Side-chain changes in a minibinder for the bacterial ATP synthase epsilon chain

Target, the epsilon chain: MTITTHLDIVSAEHEIFSGLVEMVVATGELGEIGVTPGHAPLLTVLKPGEIRLTMPGGEQEIYYVQGGMLEVQPQCVTILADVVERADHLDETAALAAKAHAEAAMANKGGDIDYSVAAAELARAVAQIRAIQKVRKKIK

Starting binder: SEEELREADAQLVEVFKEVRRILKRLLAMPIDKKELARMAFEALKTLMEDAQEANEEVMEELQELVEVHKEIRRAAQ

Co-folded model of the target and the binder:
Amino acid sequence: MTITTHLDIVSAEHEIFSGLVEMVVATGELGEIGVTPGHAPLLTVLKPGEIRLTMPGGEQEIYYVQGGMLEVQPQCVTILADVVERADHLDETAALAAKAHAEAAMANKGGDIDYSVAAAELARAVAQIRAIQKVRKKIK
Amino acid sequence: SEEELREADAQLVEVFKEVRRILKRLLAMPIDKKELARMAFEALKTLMEDAQEANEEVMEELQELVEVHKEIRRAAQ
């Protein structure tokens, strides 16, 4: 009998955690959200705060995020996080993330790889979605 | 009205599908996958913040975009 669900915690480019957990607690907009195996589907924004994992066997791991989102599916939970720091590795993890970000920015500077058309298409579609969402909010 | 809300939600679903198609096309191109992953992540974050309490069909499309982001991230590794 499974009493676990699969959890992925990812940043934009990296997988931070992948494995089975008994429970995930995160900070949503309306308060803490606890996710157990079989939790109903959910997609929500996360505020800065802790993510607490209960591992098989009852041990806890704690991650600190500066926001993101939580996706719950029947068989998988995904956290997409802005900045993730494992509590017991905070200084090292933060330094490594800052270094990687700075190196990526320097490596991708300029227009050597031309994303201009692709970025414009994506930006246009996102702007269209945001415009529709604004109209939707006014209807409500 | 309810009809206006339903029309807005239908348009939203179609544009979300278009975003997914754009990202999949970009994933197939010989372009910087790390930058694509970053673009997709930022787009998802922005869209998610605005789409809270959206209807079930819109939420399904957002979940599909999360899966596309996972594909892009794997390609960027």
């Amino acid at each position: 009998m499974t009493i676990t669900t699969h959890l992925d915690i990812v940043s934009a480019e990296h997988e931070i955690f992948s494995g089975l957990v008994e429970m995930v607690v995160a900070t949503g907009e309306l308060g803490e959200i606890g996710v157990t195996p079989g939790h109903a589907p959910l997609l929500t924004v996360l505020k800065p705060g802790e993510i607490r994992l209960t591992m098989p066997g009852g041990e806890q791991e704690i991650y600190y995020v500066q926001g993101g989102m939580l996706e719950v599916q029947p068989q998988c939970v995904t956290i997409l996080a802005d900045v993730v720091e494992r509590a017991d590795h905070l200084d090292e993890t933060a330094a490594l993330a800052a270094k990687a970000h700075a190196e990526a920015a320097m490596a991708n500077k300029g227009g050597d790889i031309d994303y201009s058309v692709a970025a414009a298409e994506l930006a246009r579609a996102v702007a269209q979605i945001r415009a529709i969402q604004k109209v939707r909010k006014k209807i409500k | 009205s309810e009809e206006e809300l339903r029309e807005a939600d239908a348009q939203l679903v179609e544009v979300f599908k278009e975003v997914r198609r754009i990202l999949k096309r970009l994933l197939a191109m010989p372009i910087d996958k790390k930058e694509l992953a970053r673009m997709a992540f930022e787009a998802l974050k922005t869209l998610m913040e605005d789409a809270q309490e959206a209807n079930e069909e819109v939420m399904e499309e957002l979940q599909e975009l999360v899966e596309v982001h996972k594909e892009i991230r794997r390609a960027a590794q």

The site has a helical part, roughly target Tyr115 to Ile139, and a group of strands and loops that includes target Ala12, Leu43, Glu71 and Leu80. The binder has 77 residues in three helices. Helix 1 lies along the helical part, helix 3 meets the strands, and helix 2 touches both.

All structures and outcomes here are predicted by a model, and none is measured. Each design is compared with the template, the best binder so far, which stays the same unless a change is kept.

Problem 1. Binder Asp50, in helix 2, forms a salt bridge with target Arg130 and touches Gln133. Does p.Asp50Ala weaken or strengthen the predicted association?

Solution. It strengthens it greatly in the model, and the change is kept. Ala50 gives up the salt bridge but still meets target Gln133, while binder Lys45 gains contact with target Met69 and Leu80. A small side chain may let helix 2 settle more comfortably.

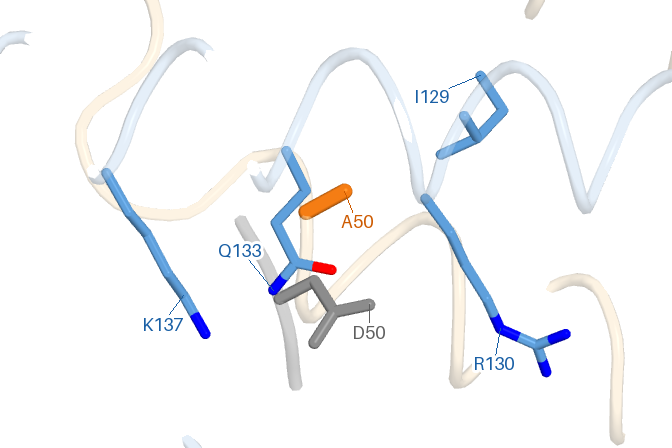
The p.Asp50Ala change, with the old side chain gray, the new one orange, and target Ile129, Arg130, Gln133 and Lys137 blue. The close-ups each come from a single predicted structure, whose polar contacts are dashed; only those that persist from model to model count as bonds in the text.

Problem 2. Binder Leu26, in helix 1, rests against target Ala118. Is p.Leu26Met good or bad for predicted binding?

Solution. Neither good nor bad, and the template keeps leucine. Met26 reaches target Tyr115 and Ala119 as well as Ala118, but the wider contact brings no evident benefit in this design.

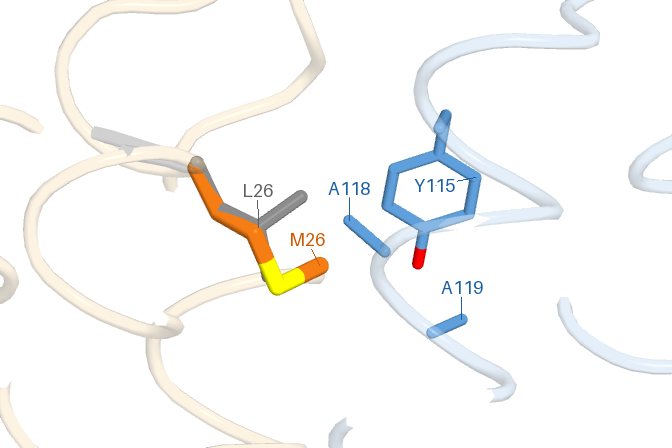
The p.Leu26Met change beside target Tyr115, Ala118 and Ala119.

Problem 3. Binder Val15, in helix 1, lies against target Ala125, Gln128 and Ile129. Would you expect p.Val15Thr to help the binder engage?

Solution. No, modelled engagement seems unaffected. Thr15 has the same neighbours and adds a hydrogen bond to target Gln128. Threonine is shaped like valine, and the new bond may just repay the cost of taking its hydroxyl out of water.

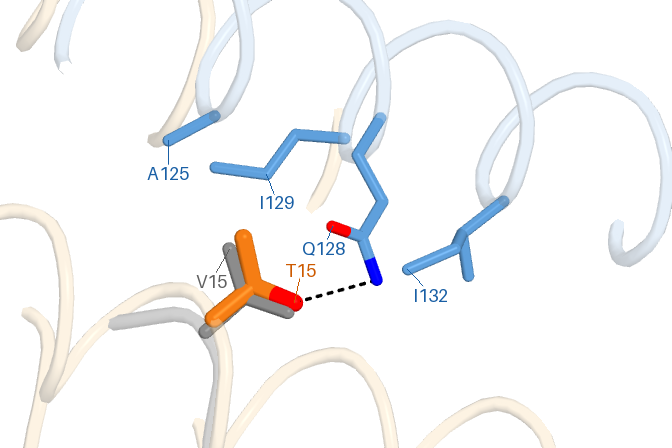
The p.Val15Thr change with target Ala125, Gln128, Ile129 and Ile132.

Problem 4. Binder Lys45, in helix 2, lies across target Met69 and Leu80 and forms a salt bridge with Asp82. Would p.Lys45Asn be expected to bind more weakly than the template, or more strongly?

Solution. More weakly, the prediction says. Asn45 makes no lasting contact with the target. Being short and neutral, it probably can neither cover the hydrophobic pair nor answer the negative charge.

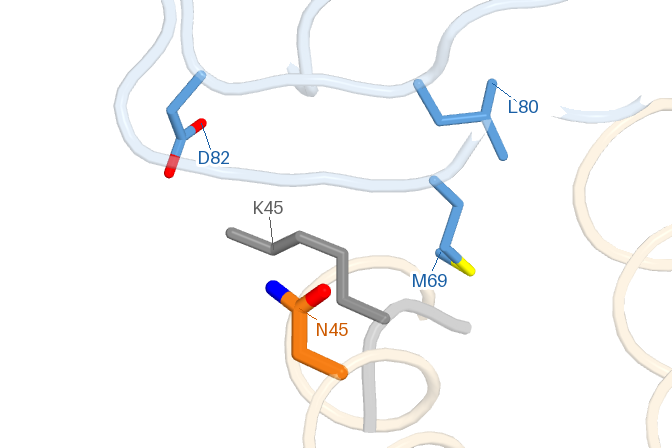
The p.Lys45Asn change near target Met69, Leu80 and Asp82.

Problem 5. Binder Arg73, in helix 3, touches target Val10 and Glu13. Does p.Arg73Ala weaken or strengthen the computed association?

Solution. It does neither. Ala73 only grazes target Val10 through His14, while binder Lys34 gains a salt bridge to target Glu13 and binder His69 a hydrogen bond to the backbone of target Ser11. These may make up for the arginine.

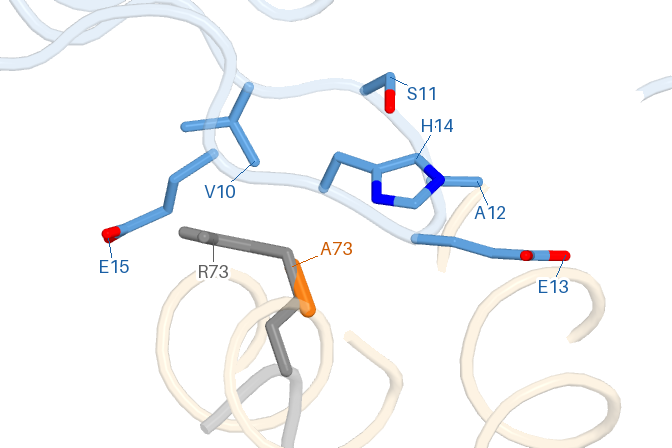
The p.Arg73Ala change beside target Val10 through Glu15.

Problem 6. Binder Val66, in helix 3, scarcely reaches target Glu71 and Thr78. Good or bad for modelled binding: p.Val66Lys?

Solution. Good, by prediction, and this design becomes the template. Lys66 forms a salt bridge with target Glu71 and a hydrogen bond with Thr78, and binder Gln63 also gains a hydrogen bond to target Glu71. Length and positive charge appear to suit this polar patch.

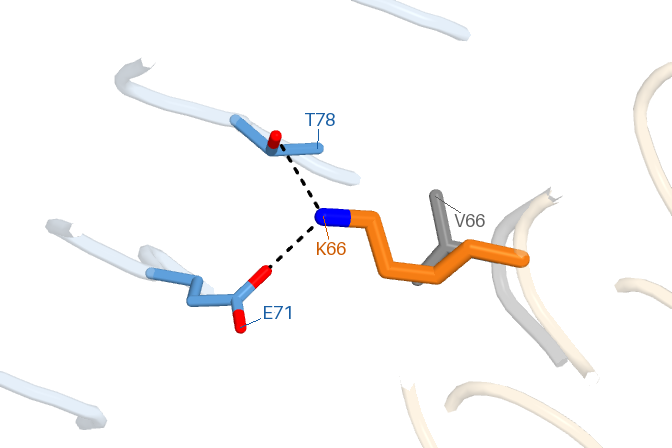
The p.Val66Lys change with target Glu71 and Thr78.

Problem 7. Binder Leu47, in helix 2, leans on target Ile129. Would you expect p.Leu47Ala to help the binder engage?

Solution. No, predicted engagement is about the same. Ala47 hardly meets target Ile129, but binder Thr46 now touches that residue, perhaps standing in for the leucine.

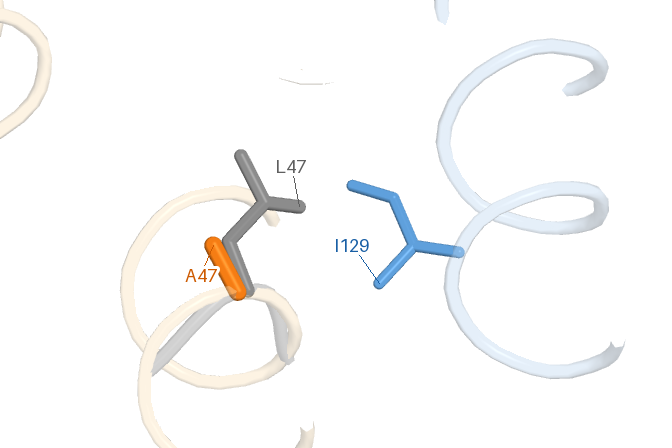
The p.Leu47Ala change beside target Ile129.

Problem 8. Binder Arg25, in helix 1, makes a salt bridge with target Glu121. Would predicted binding be weaker or stronger with p.Arg25Tyr?

Solution. Weaker, most likely. Tyr25 rests on target Ala118 and the salt bridge is gone. A ring against so small a side chain seems a poor exchange for the charge pair, even though binder Glu18 now pairs with target Arg124.

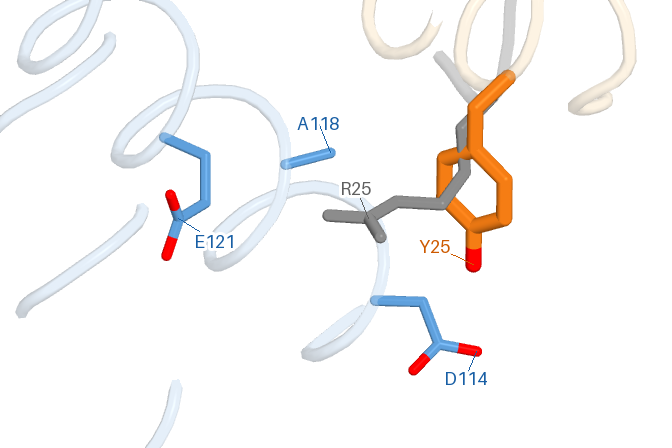
The p.Arg25Tyr change near target Asp114, Ala118 and Glu121.

Problem 9. Binder Phe41, in helix 2, sits among target Ser11, Ala12, Leu80 and Ala81. Does p.Phe41Met weaken or strengthen the modelled association?

Solution. It weakens it greatly in the model. Met41 touches the same four residues, so the list of neighbours does not explain the loss. A flat, rigid ring may fill this space better than a flexible chain.

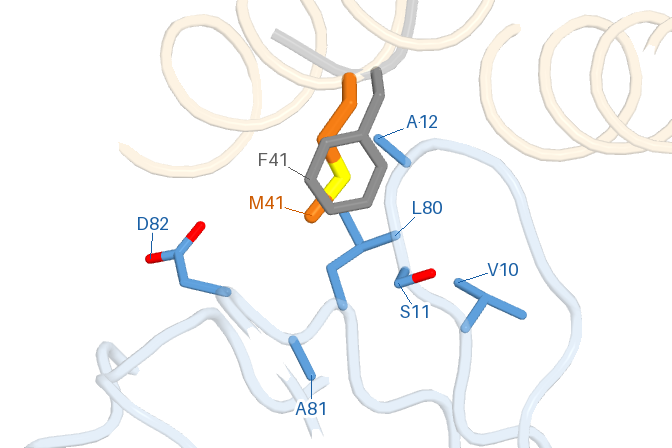
The p.Phe41Met change among target Ser11, Ala12, Leu80 and Ala81.

Problem 10. Binder Ala51, in helix 2, just brushes target Leu43. Good or bad for predicted binding: p.Ala51Leu?

Solution. Very bad, as computed. Leu51 makes fuller contact with target Leu43, while binder Gln52 loses its own contact there. Two leucines are chemically well matched, so the trouble may be lack of room.

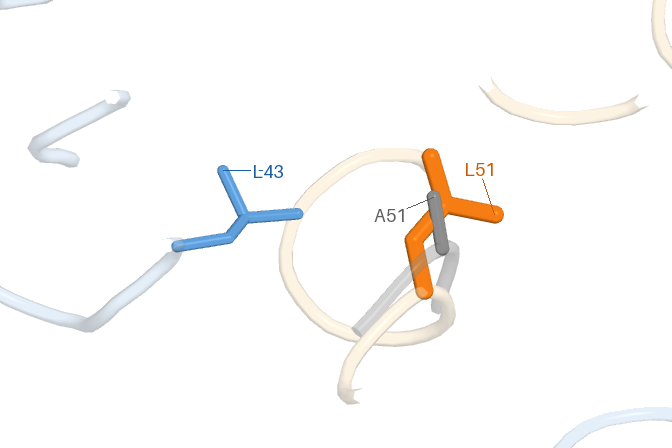
The p.Ala51Leu change beside target Leu43.

Problem 11. In the present template, binder Lys45 touches target Leu80 and keeps its salt bridge with Asp82. Would you expect p.Lys45Ala to help engagement?

Solution. No, it is predicted to hinder it. Ala45 has only glancing contact with target Met69 and Leu80, and no salt bridge. Like asparagine, it lacks lysine's reach and charge, which probably explains both results.

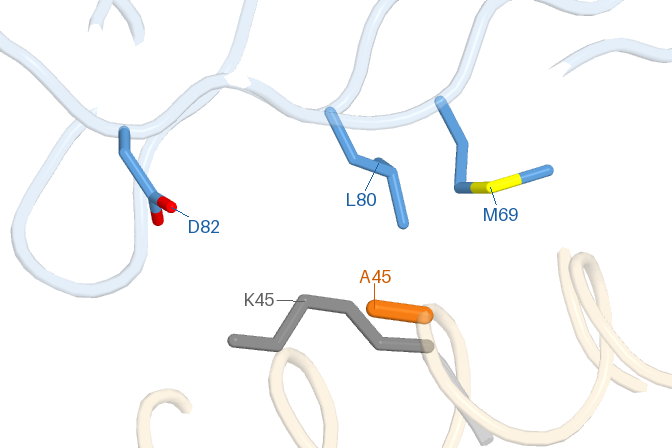
The p.Lys45Ala change near target Met69, Leu80 and Asp82.

Problem 12. Binder His69, in helix 3, touches target Ala12 and hydrogen-bonds to its backbone. Would p.His69Tyr be expected to bind more weakly than the template, or more strongly?

Solution. More weakly, according to the model. Tyr69 loses that bond and only skims target Val10 and Ser11. The longer side chain probably cannot place its hydroxyl where histidine places a ring nitrogen, and new bonds from binder Arg73 to the target backbone do not seem to compensate.

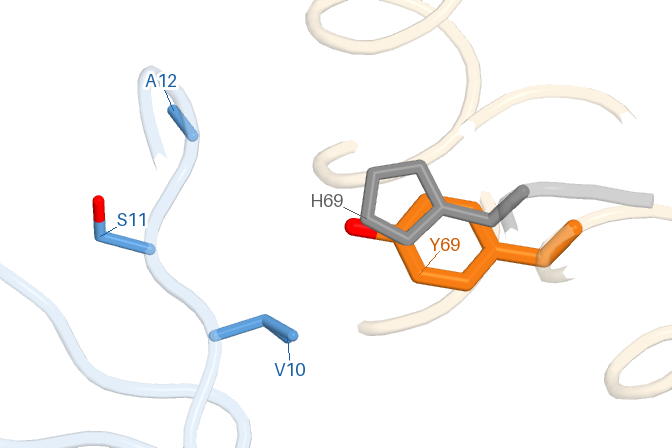
The p.His69Tyr change with target Val10, Ser11 and Ala12.

Problem 13. Binder Lys66 has a salt bridge to target Glu71 and a hydrogen bond to Thr78. Does p.Lys66Asp weaken or strengthen the predicted association?

Solution. It weakens it sharply in the model. Asp66 loses both bonds and sets a negative charge near target Glu71, which also loses its hydrogen bond from binder Gln63. Together with the valine comparison, this suggests that the patch prefers a positive partner.

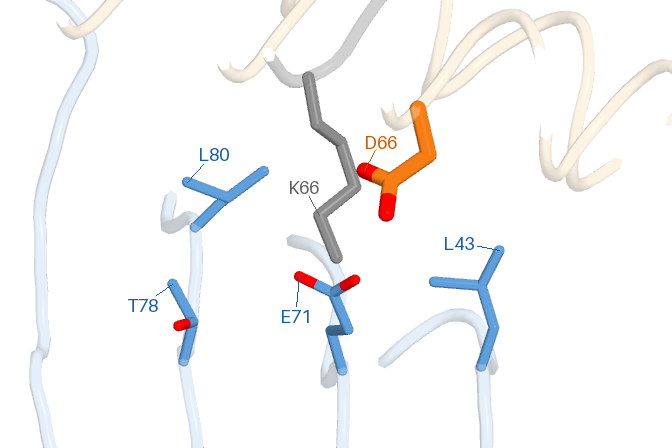
The p.Lys66Asp change near target Leu43, Glu71, Thr78 and Leu80.

Problem 14. Binder Met48, in helix 2, nestles against target Leu43, Met69 and Leu80. Good or bad for computed binding: p.Met48Trp?

Solution. Bad, by a wide predicted margin. Trp48 keeps all three neighbours and adds target Glu71, but nearby binder Glu49 and Gln52 lose contacts. The bulky rings may push this end of the helix away from the target.

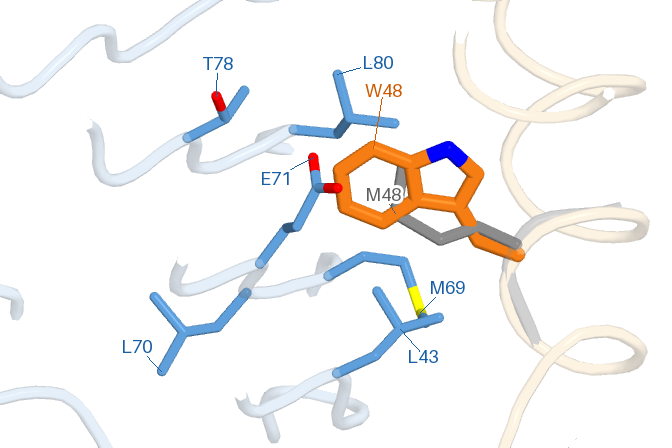
The p.Met48Trp change among target Leu43, Met69, Glu71 and Leu80.

Problem 15. Binder Leu26 now touches target Tyr115 and Ala118. Would you expect p.Leu26Lys to help the binder engage?

Solution. No, computed engagement seems unaffected. Lys26 exchanges those contacts for a salt bridge with target Glu121, and the gain and loss may roughly cancel.

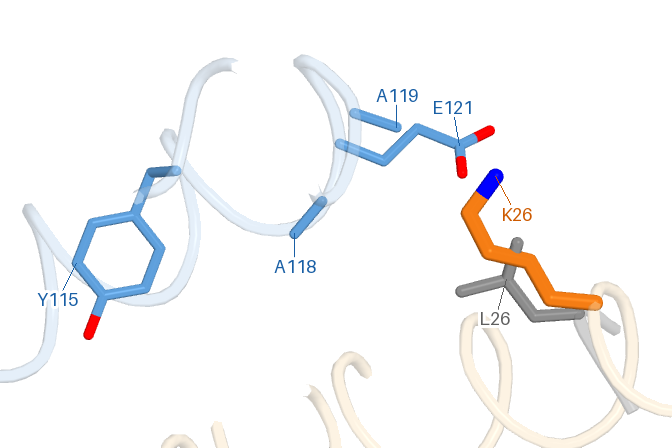
The p.Leu26Lys change with target Tyr115, Ala118, Ala119 and Glu121.

Problem 16. Binder Phe41 spans the target loop at Ser11 and Ala12 and the strand at Leu80 and Ala81. Would modelled binding be weaker or stronger with p.Phe41Leu?

Solution. Much weaker, the model predicts. Leu41 holds no consistent contact with the target, and binder Arg38 loses its salt bridge to target Glu13. Leucine and methionine are both hydrophobic, so the size and shape of the ring are probably what matter.

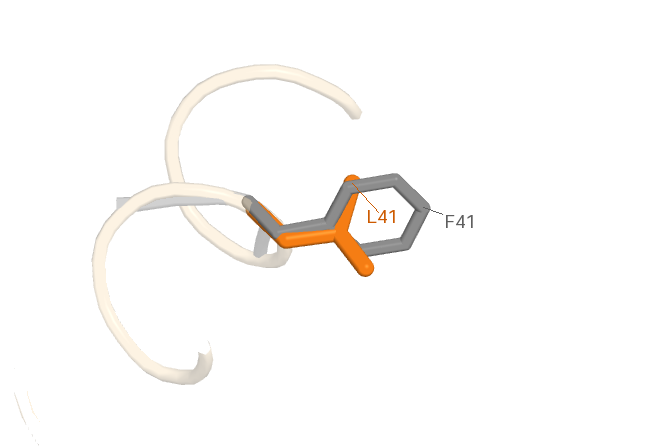
The p.Phe41Leu change, with the old binder laid onto the new pose and no target residue near enough to draw.

Problem 17. Binder Ala51 makes only faint contact with target Leu43. Does p.Ala51Glu weaken or strengthen the computed association?

Solution. It is predicted to weaken it. Glu51 brings its charge close to target Glu71, and binder Met59 loses touch with target Leu43. Repulsion may contribute, but uncharged leucine also fares badly here, so size is the likelier common cause.

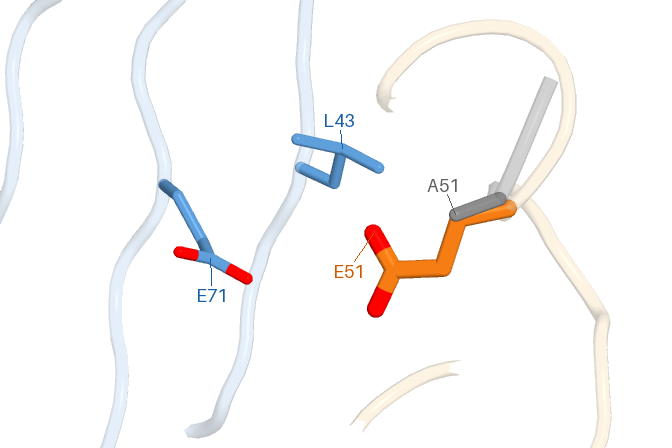
The p.Ala51Glu change beside target Leu43 and Glu71.

Problem 18. Binder Leu26 rests on target Tyr115 and Ala118 in the template carrying Ala50 and Lys66. Good or bad for predicted binding in this setting: p.Leu26Met?

Solution. Good, as modelled, and the change is kept. Met26 adds target Ala119 to those neighbours, perhaps because its unbranched chain can lie along the helix. It has the same three partners in Problem 2, before binder Lys66 is present, so these contacts do not explain why it helps only here.

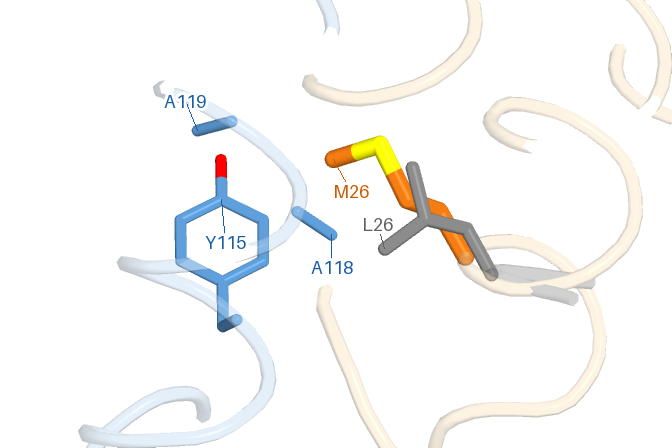
The p.Leu26Met change with target Tyr115, Ala118 and Ala119.

Problem 19. Binder Ala50 touches target Gln133. Would you expect p.Ala50His to help the binder engage?

Solution. No, it is predicted to hinder engagement severely. His50 touches target Ile129 and Arg130 as well as Gln133, but the added contact may amount to crowding. Alanine does far better than either aspartate or histidine, which suggests a tight space between the helices.

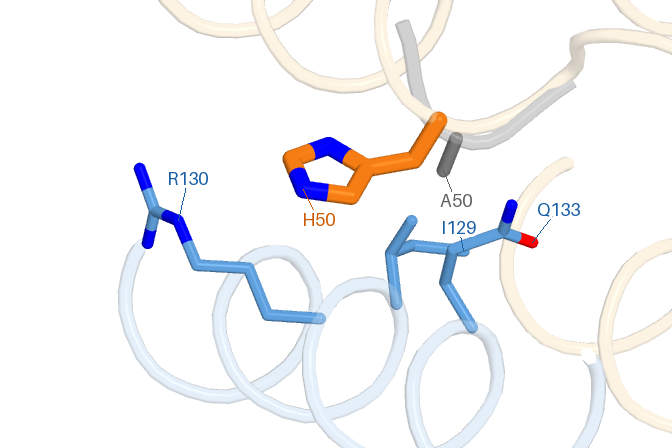
The p.Ala50His change near target Ile129, Arg130 and Gln133.

The best design overall carries p.Asp50Ala, p.Val66Lys and p.Leu26Met. It ranks far above the starting binder in the predictions, and its interface is modelled with confidence.

Its sequence: SEEELREADAQLVEVFKEVRRILKRMLAMPIDKKELARMAFEALKTLMEAAQEANEEVMEELQELKEVHKEIRRAAQ

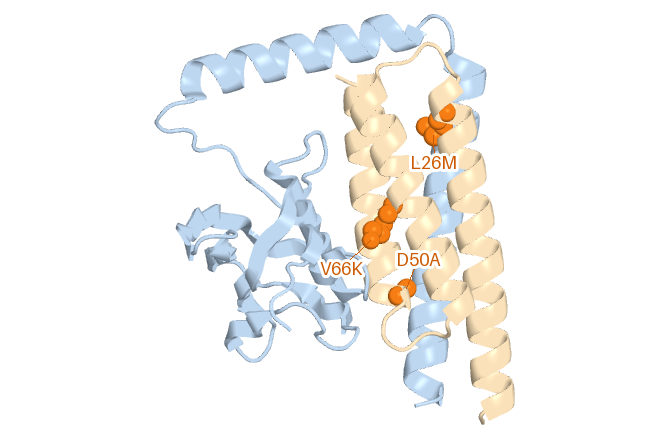
The final complex, with the target pale blue, the binder pale orange, and side chains that differ from the start as orange spheres.

Against the target's strands and loops, the predictions favor hydrophobic side chains of the right shape. Binder position 41 does best with phenylalanine between target Ala12 and Leu80, and position 48 prefers methionine to tryptophan. Around them, the favored polar pairings are binder Lys45 with target Asp82, binder Lys66 with target Glu71 and Thr78, and binder His69 with the backbone of target Ala12.

Along the helical part, the predictions favor binder Arg25 opposite target Glu121. Binder position 26 accepts several side chains, with methionine ahead on one of two templates. Binder positions 15 and 47, like 73 on the other side of the site, each tolerate the one substitution tried.

The predictions also favor alanine at binder positions 50 and 51, even where a larger residue offers more contact or a salt bridge. They argue against bulk at those two positions, acidic side chains near target Glu71, short neutral replacements for binder Lys45, and loss of the ring at binder Phe41.